Researcher: The target is the bacterial endoribonuclease YbeY, with this sequence: MTISASNIEIQSVHRIPKSVSEDFIKDAILIAYNESRRVYDFDVSVNVRIVGIDEGTEINKEFKQKDAPTNVLAFVGDPDKENDLGIDAPSLGDIVVCYPVVEKESDELKKRVEYHFVNMIIHGFLHLMGYDHQDDQQEHEMNELTNKVLRSMMS

The starting design is a 67-residue minibinder: MRYRPIPRLYEIPDGDAVLVDEVNLEELARGEPLIFKHRSRSGRLYRVRVYYDPETRRIRAEIEELR

In silico complex, binder last:
């Protein structure tokens, strides 16, 4: 496996569910990486930042020009370019999760917050791996892969 | 063979972060650091230096609080 837990950084600057450890999040990402369409033949890294409403709104305004927070943002890296330049552990990119938005959505959808939270992280990670929402087939593929990862982690 | 700059997020010591909208990986790898000032959400001012460290072969950020 060309991603390891030591190359997955978790920045929890907002509270998260006590039942969801950093190790659980890293395991979800490792499984998602292994199940994705592409694995790299060099070690890669990824960063996940969990934020509140104010920071989430500011980031979404700066990046998407929307004056509102969103549940997850993905800032896609260029690991192939980093590898070509000789940079060690090339970055897949950054995932930003606005936890209060995720929490509100879980209430509205009547889902467990820990499930929805990890679901959003996996969804953001798959964007870094090259999946996107531009057509229904790709969105369906992303959803199926996300559910597969969650099923393998949940008992 | 045109390179496109990418966004990158860098953590600030007071728990904030700065989104650098366009990071030029080729300039960094060539030894040209990206240096700028950022005012965090708490109002503190920082100098951020993003650079390629040839000993570790990683892109790193040095962040210094300014007074």
């Amino acid at each position: 496996m060309t991603i390891s837990a030591s190359n997955i950084e978790i920045q929890s600057v907002h509270r998260i569910p006590k039942s969801v450890s950093e190790d659980f999040i890293k395991d979800a990402i490792l499984i998602a990486y292994n199940e994705s369409r592409r694995v790299y033949d060099f070690d890669v890294s990824v960063n996940v930042r969990i934020v509140g409403i104010d920071e989430g709104t500011e980031i979404n305004k700066e990046f998407k020009q929307k004056d509102a927070p969103t549940n997850v943002l993905a800032f896609v890296g260029d690991p192939d370019k980093e590898n070509d330049l000789g940079i060690d552990a090339p970055s897949l990119g950054d995932i930003v999760v606005c936890y209060p938005v995720v929490e509100k959505e879980s209430d509205e959808l009547k889902k467990r917050v820990e499930y929805h939270f990890v679901n959003m992280i996996i969804h953001g990670f798959l964007h870094l791996m090259g999946y996107d929402h531009q057509d229904d087939q790709q969105e369906h593929e992303m959803n199926e892969l996300t559910n597969k990862v969650l099923r393998s982690m949940m008992s | 063979m045109r390179y496109r700059p990418i966004p990158r997020l860098y953590e600030i010591p007071d728990g904030d972060a700065v989104l650098v909208d366009e990071v030029n990986l080729e300039e960094l790898a060539r030894g040209e650091p990206l240096i700028f000032k950022h005012r965090s959400r708490s109002g503190r001012l920082y100098r951020v230096r993003v650079y390629y460290d040839p000993e570790t072969r990683r892109i790193r950020a040095e962040i210094e609080e300014l007074r």

How does it sit?

Modeller: Every structure and binding effect here comes from computation, not measurement. The binder's first two strands lie against target R49, D94, F63 and F75. Its helix rests on target K81, E82 and L85, and its last strand meets the loop carrying target I87 and D88. Binder R41 pairs with the acidic target residues D54 and E58.

Researcher: What happens with L25E+R57I, in the helix and last strand?

Modeller: Predicted affinity falls sharply, and the starting design remains the working design. Binder L25 originally packs against target K81 and E82, while binder R57 holds target D88 through a backbone hydrogen bond and a salt bridge. The edited binder has no reliable placement, so its contacts cannot be read. Putting an acid beside E82 and removing a charge partner of D88 could both hurt.

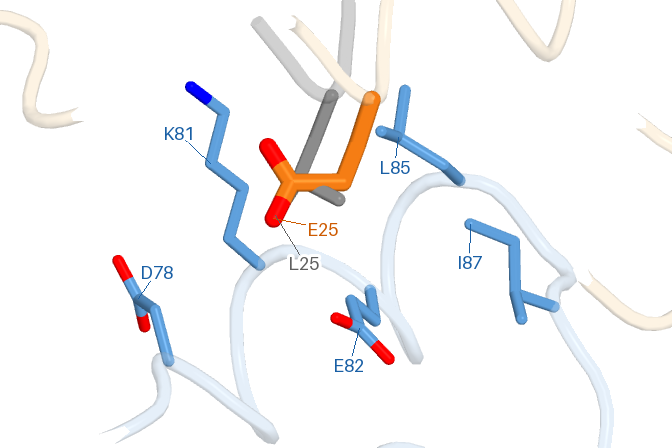
L25E near target K81, E82 and L85, with the old side chain gray, the new one orange and target residues blue. The close-ups each come from a single predicted structure, whose polar contacts are dashed; the text counts only contacts that most of the models share.

Researcher: And I6V, in the opening loop?

Modeller: It is predicted to bind better and becomes the working design. Isoleucine touches target G77, whereas valine touches both G77 and D78. The shorter branched side chain may let the two loops settle together more closely.

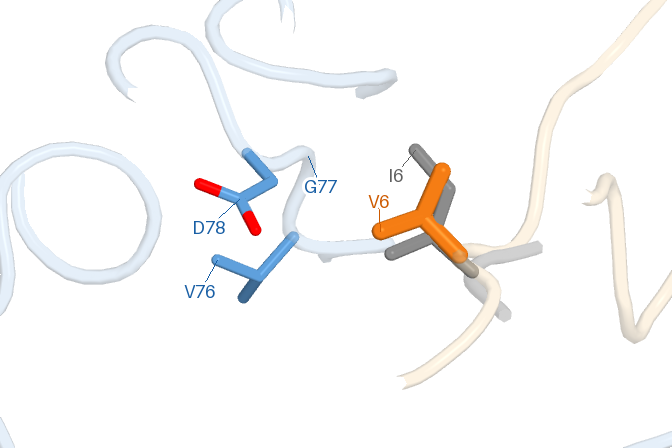
I6V beside target V76, G77 and D78.

Researcher: What about A17S, in the second strand?

Modeller: Predicted affinity rises, so the edit is kept. Serine retains alanine's packing on target R49 and adds a hydrogen bond to target E55. The likely benefit is a hydroxyl that reaches the acid while adding little bulk.

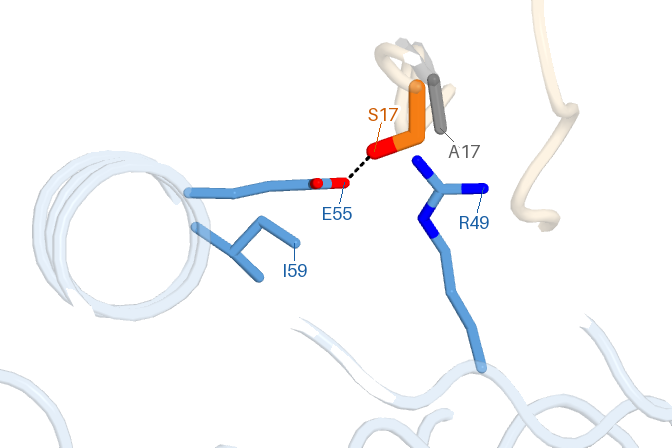
A17S with target R49, E55 and I59.

Researcher: How does Y10F+D16G do, across the first two strands?

Modeller: The pair is predicted to bind better, and both edits join the working design. Binder position 10 has no stable target contact with either ring. Binder D16 sits near the like charges of target E55 and E58; glycine removes that charge and keeps the backbone hydrogen bond to target R49. Binder R41 also gains packing on target D54. Relief of repulsion is plausible, though this round cannot separate the two edits.

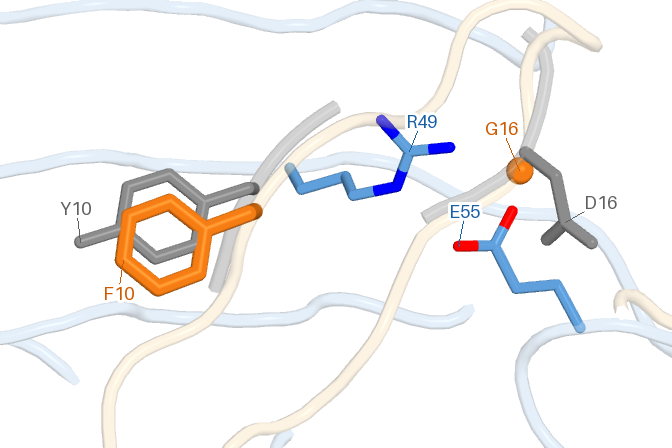
D16G and Y10F, shown with target R49 and E55.

Researcher: What does L25I do in the helix?

Modeller: Predicted affinity barely moves, and leucine stays. Isoleucine keeps the packing on target K81 and E82 and adds L85. However, binder E26 loses its contact with L85, and binder R58 loses a hydrogen bond to target N7. These changes may offset each other.

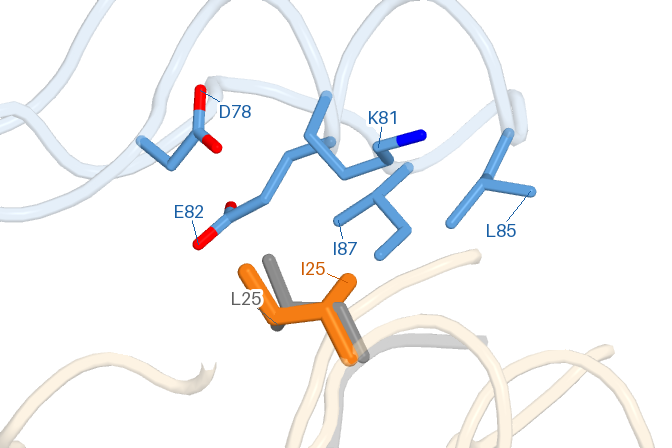
L25I among target K81, E82, L85 and I87.

Researcher: And I12L+P54R, in the first strand and a later loop?

Modeller: The design is predicted to bind about as well as before, so neither edit is kept. Neither position engages the target consistently, before or after, which probably leaves the new positive charge without a partner there.

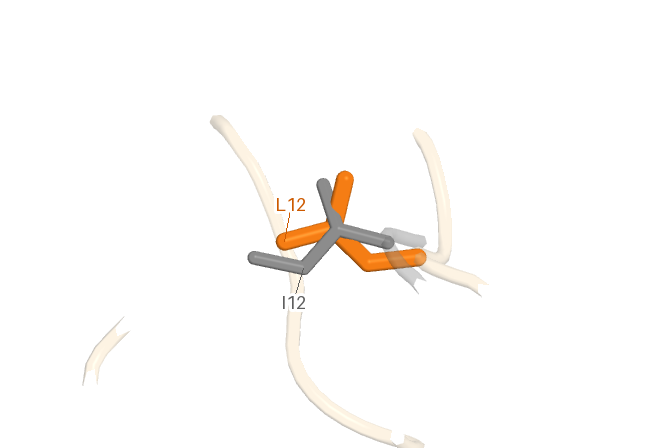
I12L, with no target residue close enough to draw.

Researcher: How about P7N+A29V, in the opening loop and helix?

Modeller: This pair is predicted to bind far worse and is dropped. Binder P7 packs on target F75, while asparagine only grazes target S91. Valine at 29 extends alanine's contact with target L85 to I87, but binder Y3 leaves target K81 and binder E11 leaves target Q11. Losing a rigid, nonpolar proline against an aromatic ring is a possible cause, though both edits are present.

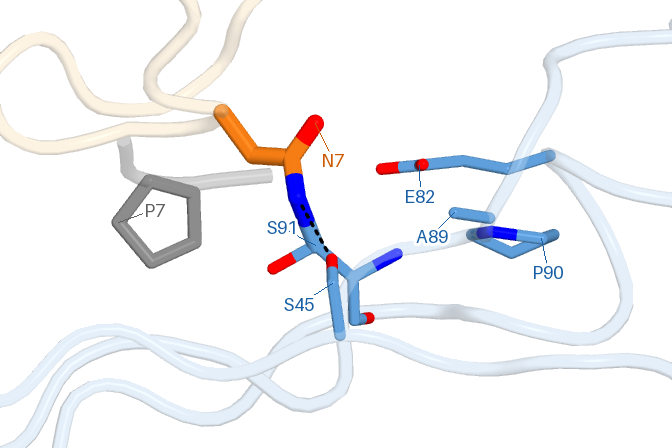
P7N near target E82, A89, P90 and S91, with the old binder laid onto the new pose.

Researcher: What comes of L9R+Y52M, in the first and fourth strands?

Modeller: There is a large fall in predicted affinity, and the working design stands. Binder L9 packs on target R49 and D94. Arginine keeps the backbone hydrogen bond to D94 and still touches R49, but trades packing on D94 for target I59. Methionine at 52 touches target I87, as tyrosine does. Binder R41, R57 and R58 gain contacts, while Y3, E26 and A29 lose packing on the target's K81 to L85 helix. A positive charge beside R49 may be unfavorable, but the methionine could contribute too.

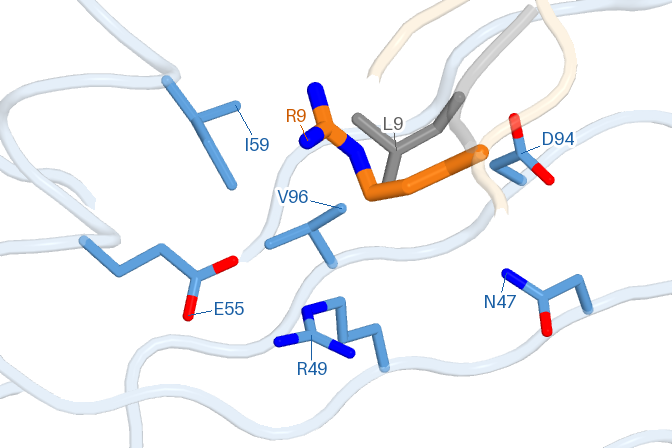
L9R with target N47, R49, I59 and D94.

Researcher: And E26Y, in the helix?

Modeller: Predicted affinity falls, so glutamate stays. Both side chains pack on target K81 and L85, but tyrosine replaces the salt bridge to K81 with a hydrogen bond. That suggests the lysine prefers a charged partner.

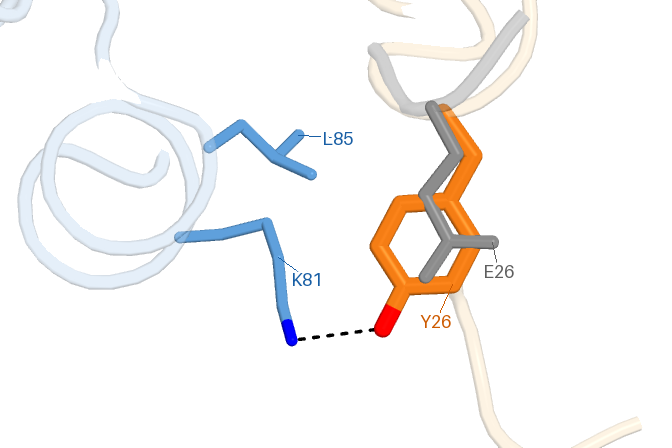
E26Y against target K81 and L85.

Researcher: What about Y3F+R57G, in the opening loop and last strand?

Modeller: The result is predicted to bind worse, and neither edit is carried forward. Binder Y3 packs on target D78 and K81, whereas phenylalanine, lacking the hydroxyl, makes no lasting contact. Glycine at 57 preserves the backbone hydrogen bond to target D88 but gives up arginine's packing, although binder R58 now packs there. Either loss could matter, as could glycine loosening the strand.

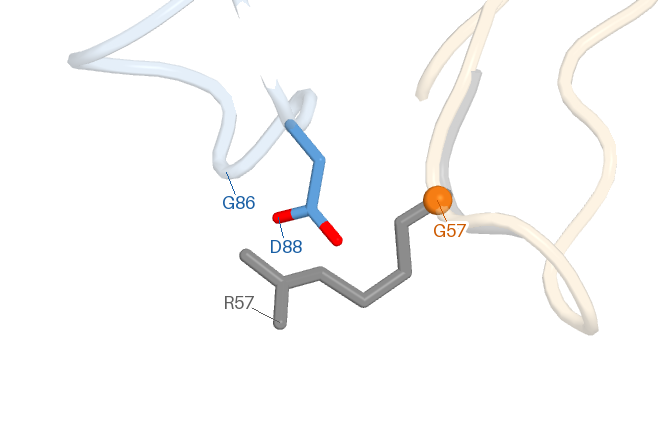
R57G beside target G86 and D88.

Researcher: How does D21K+L28V fare, in a loop and the helix?

Modeller: Predicted affinity rises, and the working design takes both edits. Binder D21 only brushes target F63, and lysine only brushes target E62. Position 28 has no persistent target contact either way, and binder E26 loses packing on target K81. These contacts do not explain the gain. Reversing a negative charge near an acidic target helix might help, but that effect is not isolated.

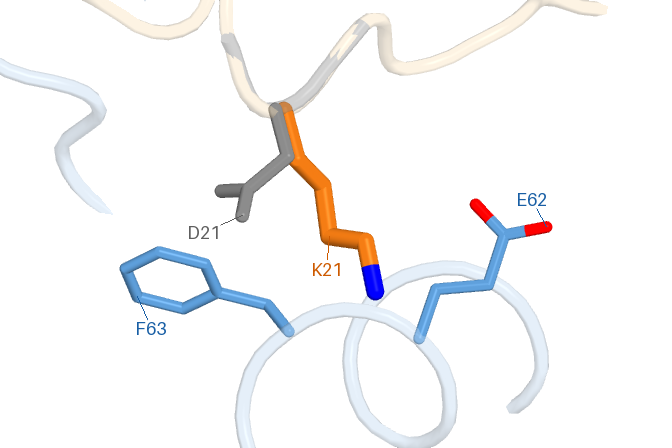
D21K near target E62 and F63.

Researcher: And V6F+R8W, in the opening loop and first strand?

Modeller: Predicted affinity falls steeply, so both are discarded. Phenylalanine spreads over target V76, G77 and D78, where valine now touches just G77. Tryptophan gives up binder R8's salt bridge to target E82 and makes only glancing contact with E82, S91 and D94. Binder K21 gains packing on target E62, while binder L25 loses it on E82. The missing charge pair, crowding by the rings, or both may be responsible.

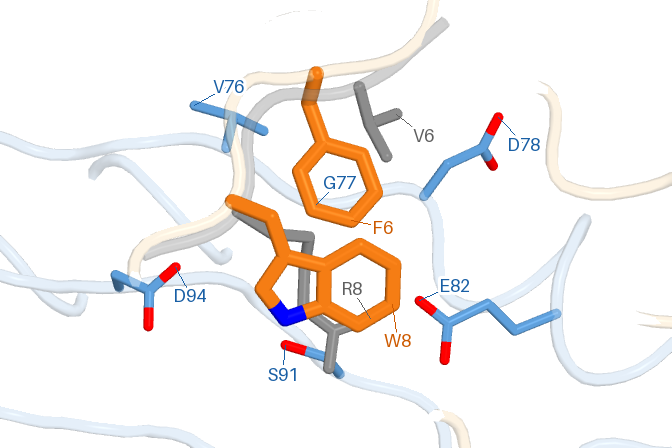
V6F and R8W with target V76, G77, D78, E82, S91 and D94.

Researcher: What does S17R do in the second strand?

Modeller: It is predicted to bind worse, and serine stays. In place of serine's hydrogen bond to target E55, arginine forms salt bridges with E55, E58 and E62, and packs on R49, E55 and I59. The extra contacts do not account for a loss. Perhaps confining a long, charged side chain beside target R49 costs more than they repay.

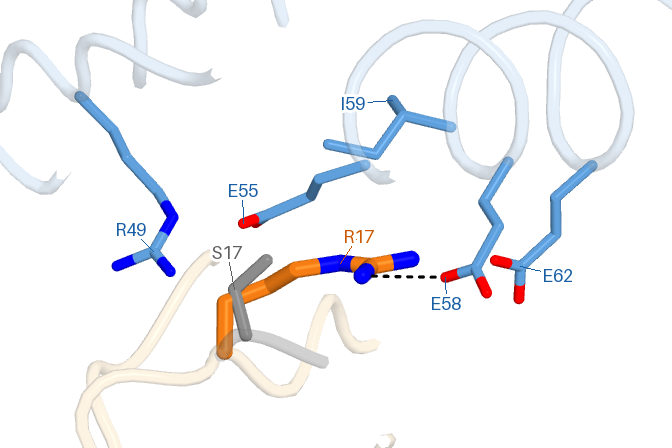
S17R among target R49, E55, E58, I59 and E62.

Researcher: And R67N, at the binder's C-terminus?

Modeller: Predicted affinity is essentially unchanged, and the edit is not kept. Neither side chain has a regular target partner. Elsewhere, binder K21 gains a hydrogen bond to the backbone of target E62, and binder E11 is no longer close to target E9, with no evident benefit.

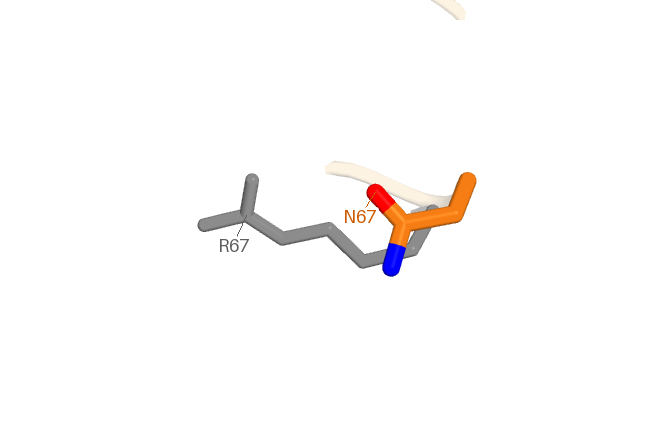
R67N, with no target residue within drawing range.

Researcher: What about A29V by itself, in the helix?

Modeller: It is predicted to bind about equally well, so alanine stays. Valine again touches target I87 as well as L85, and binder K21 hydrogen-bonds to the backbone of target E62. Since valine is tolerated alone, P7N is the likelier cause of the earlier large drop, although the working design has changed since that round.

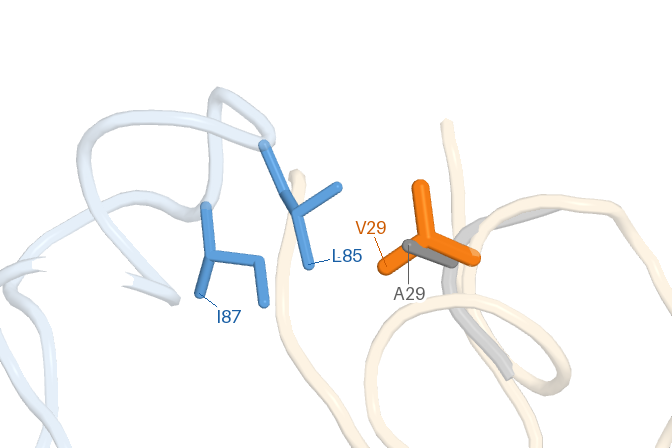
A29V beside target L85 and I87.

Researcher: And E64T, in the last strand?

Modeller: Predicted affinity holds level, and glutamate stays. Neither residue makes a sustained target contact, so this charge seems to matter little.

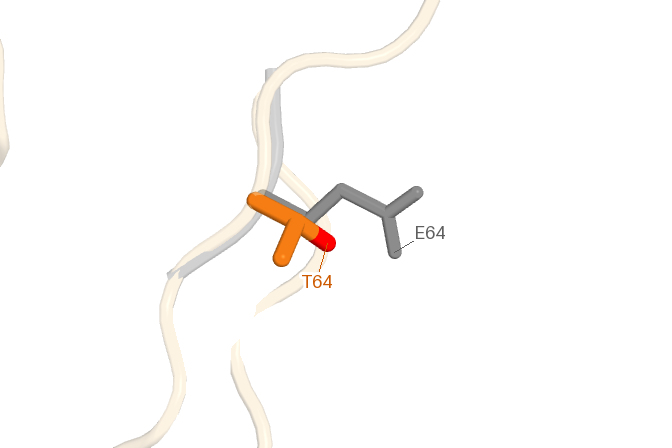
E64T, with no target residue near enough to show.

Researcher: Which design comes out best overall?

Modeller: The one carrying I6V+Y10F+D16G+A17S+D21K+L28V. It is predicted to bind far better than the start, with a confidently modelled interface. Its sequence is: MRYRPVPRLFEIPDGGSVLVKEVNLEEVARGEPLIFKHRSRSGRLYRVRVYYDPETRRIRAEIEELR

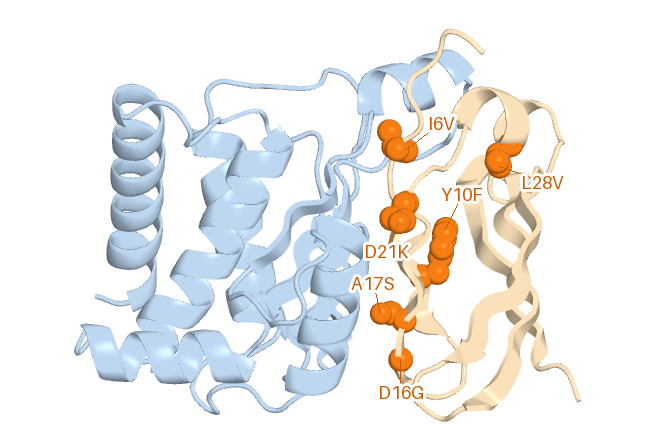
The whole final complex, with the target pale blue, the binder pale orange and side chains that differ from the start as orange spheres.

Researcher: So what does this target want from a binder?

Modeller: The predictions favor compact side chains along the central contact. Binder G15 and G16 hydrogen-bond to target R49 through the backbone, L9 does so to target D94, and S17 offers a small hydroxyl to target E55. Nonpolar residues supply the packing: binder V6 on target G77, P7 and L19 on F75, L25 and A29 along the K81 to L85 helix, and Y52 and I59 on I87.

Around these, the favored design matches charges: binder R8 with target E82, E11 with R49, E26 with K81, R41 with E58, and R58 with D88. It also keeps binder Y3 against K81 and R57 against D88.

The predictions argue against arginine at binder position 17 and tyrosine at 26. Less certainly, because the evidence comes from paired edits, they discourage acids at 16, 21 and 25, arginine at 9, large rings at 6 and 8, and replacing Y3, P7 or R57. Extra contacts alone do not raise predicted affinity, so the favored side chain is one whose size and charge fit its neighbors.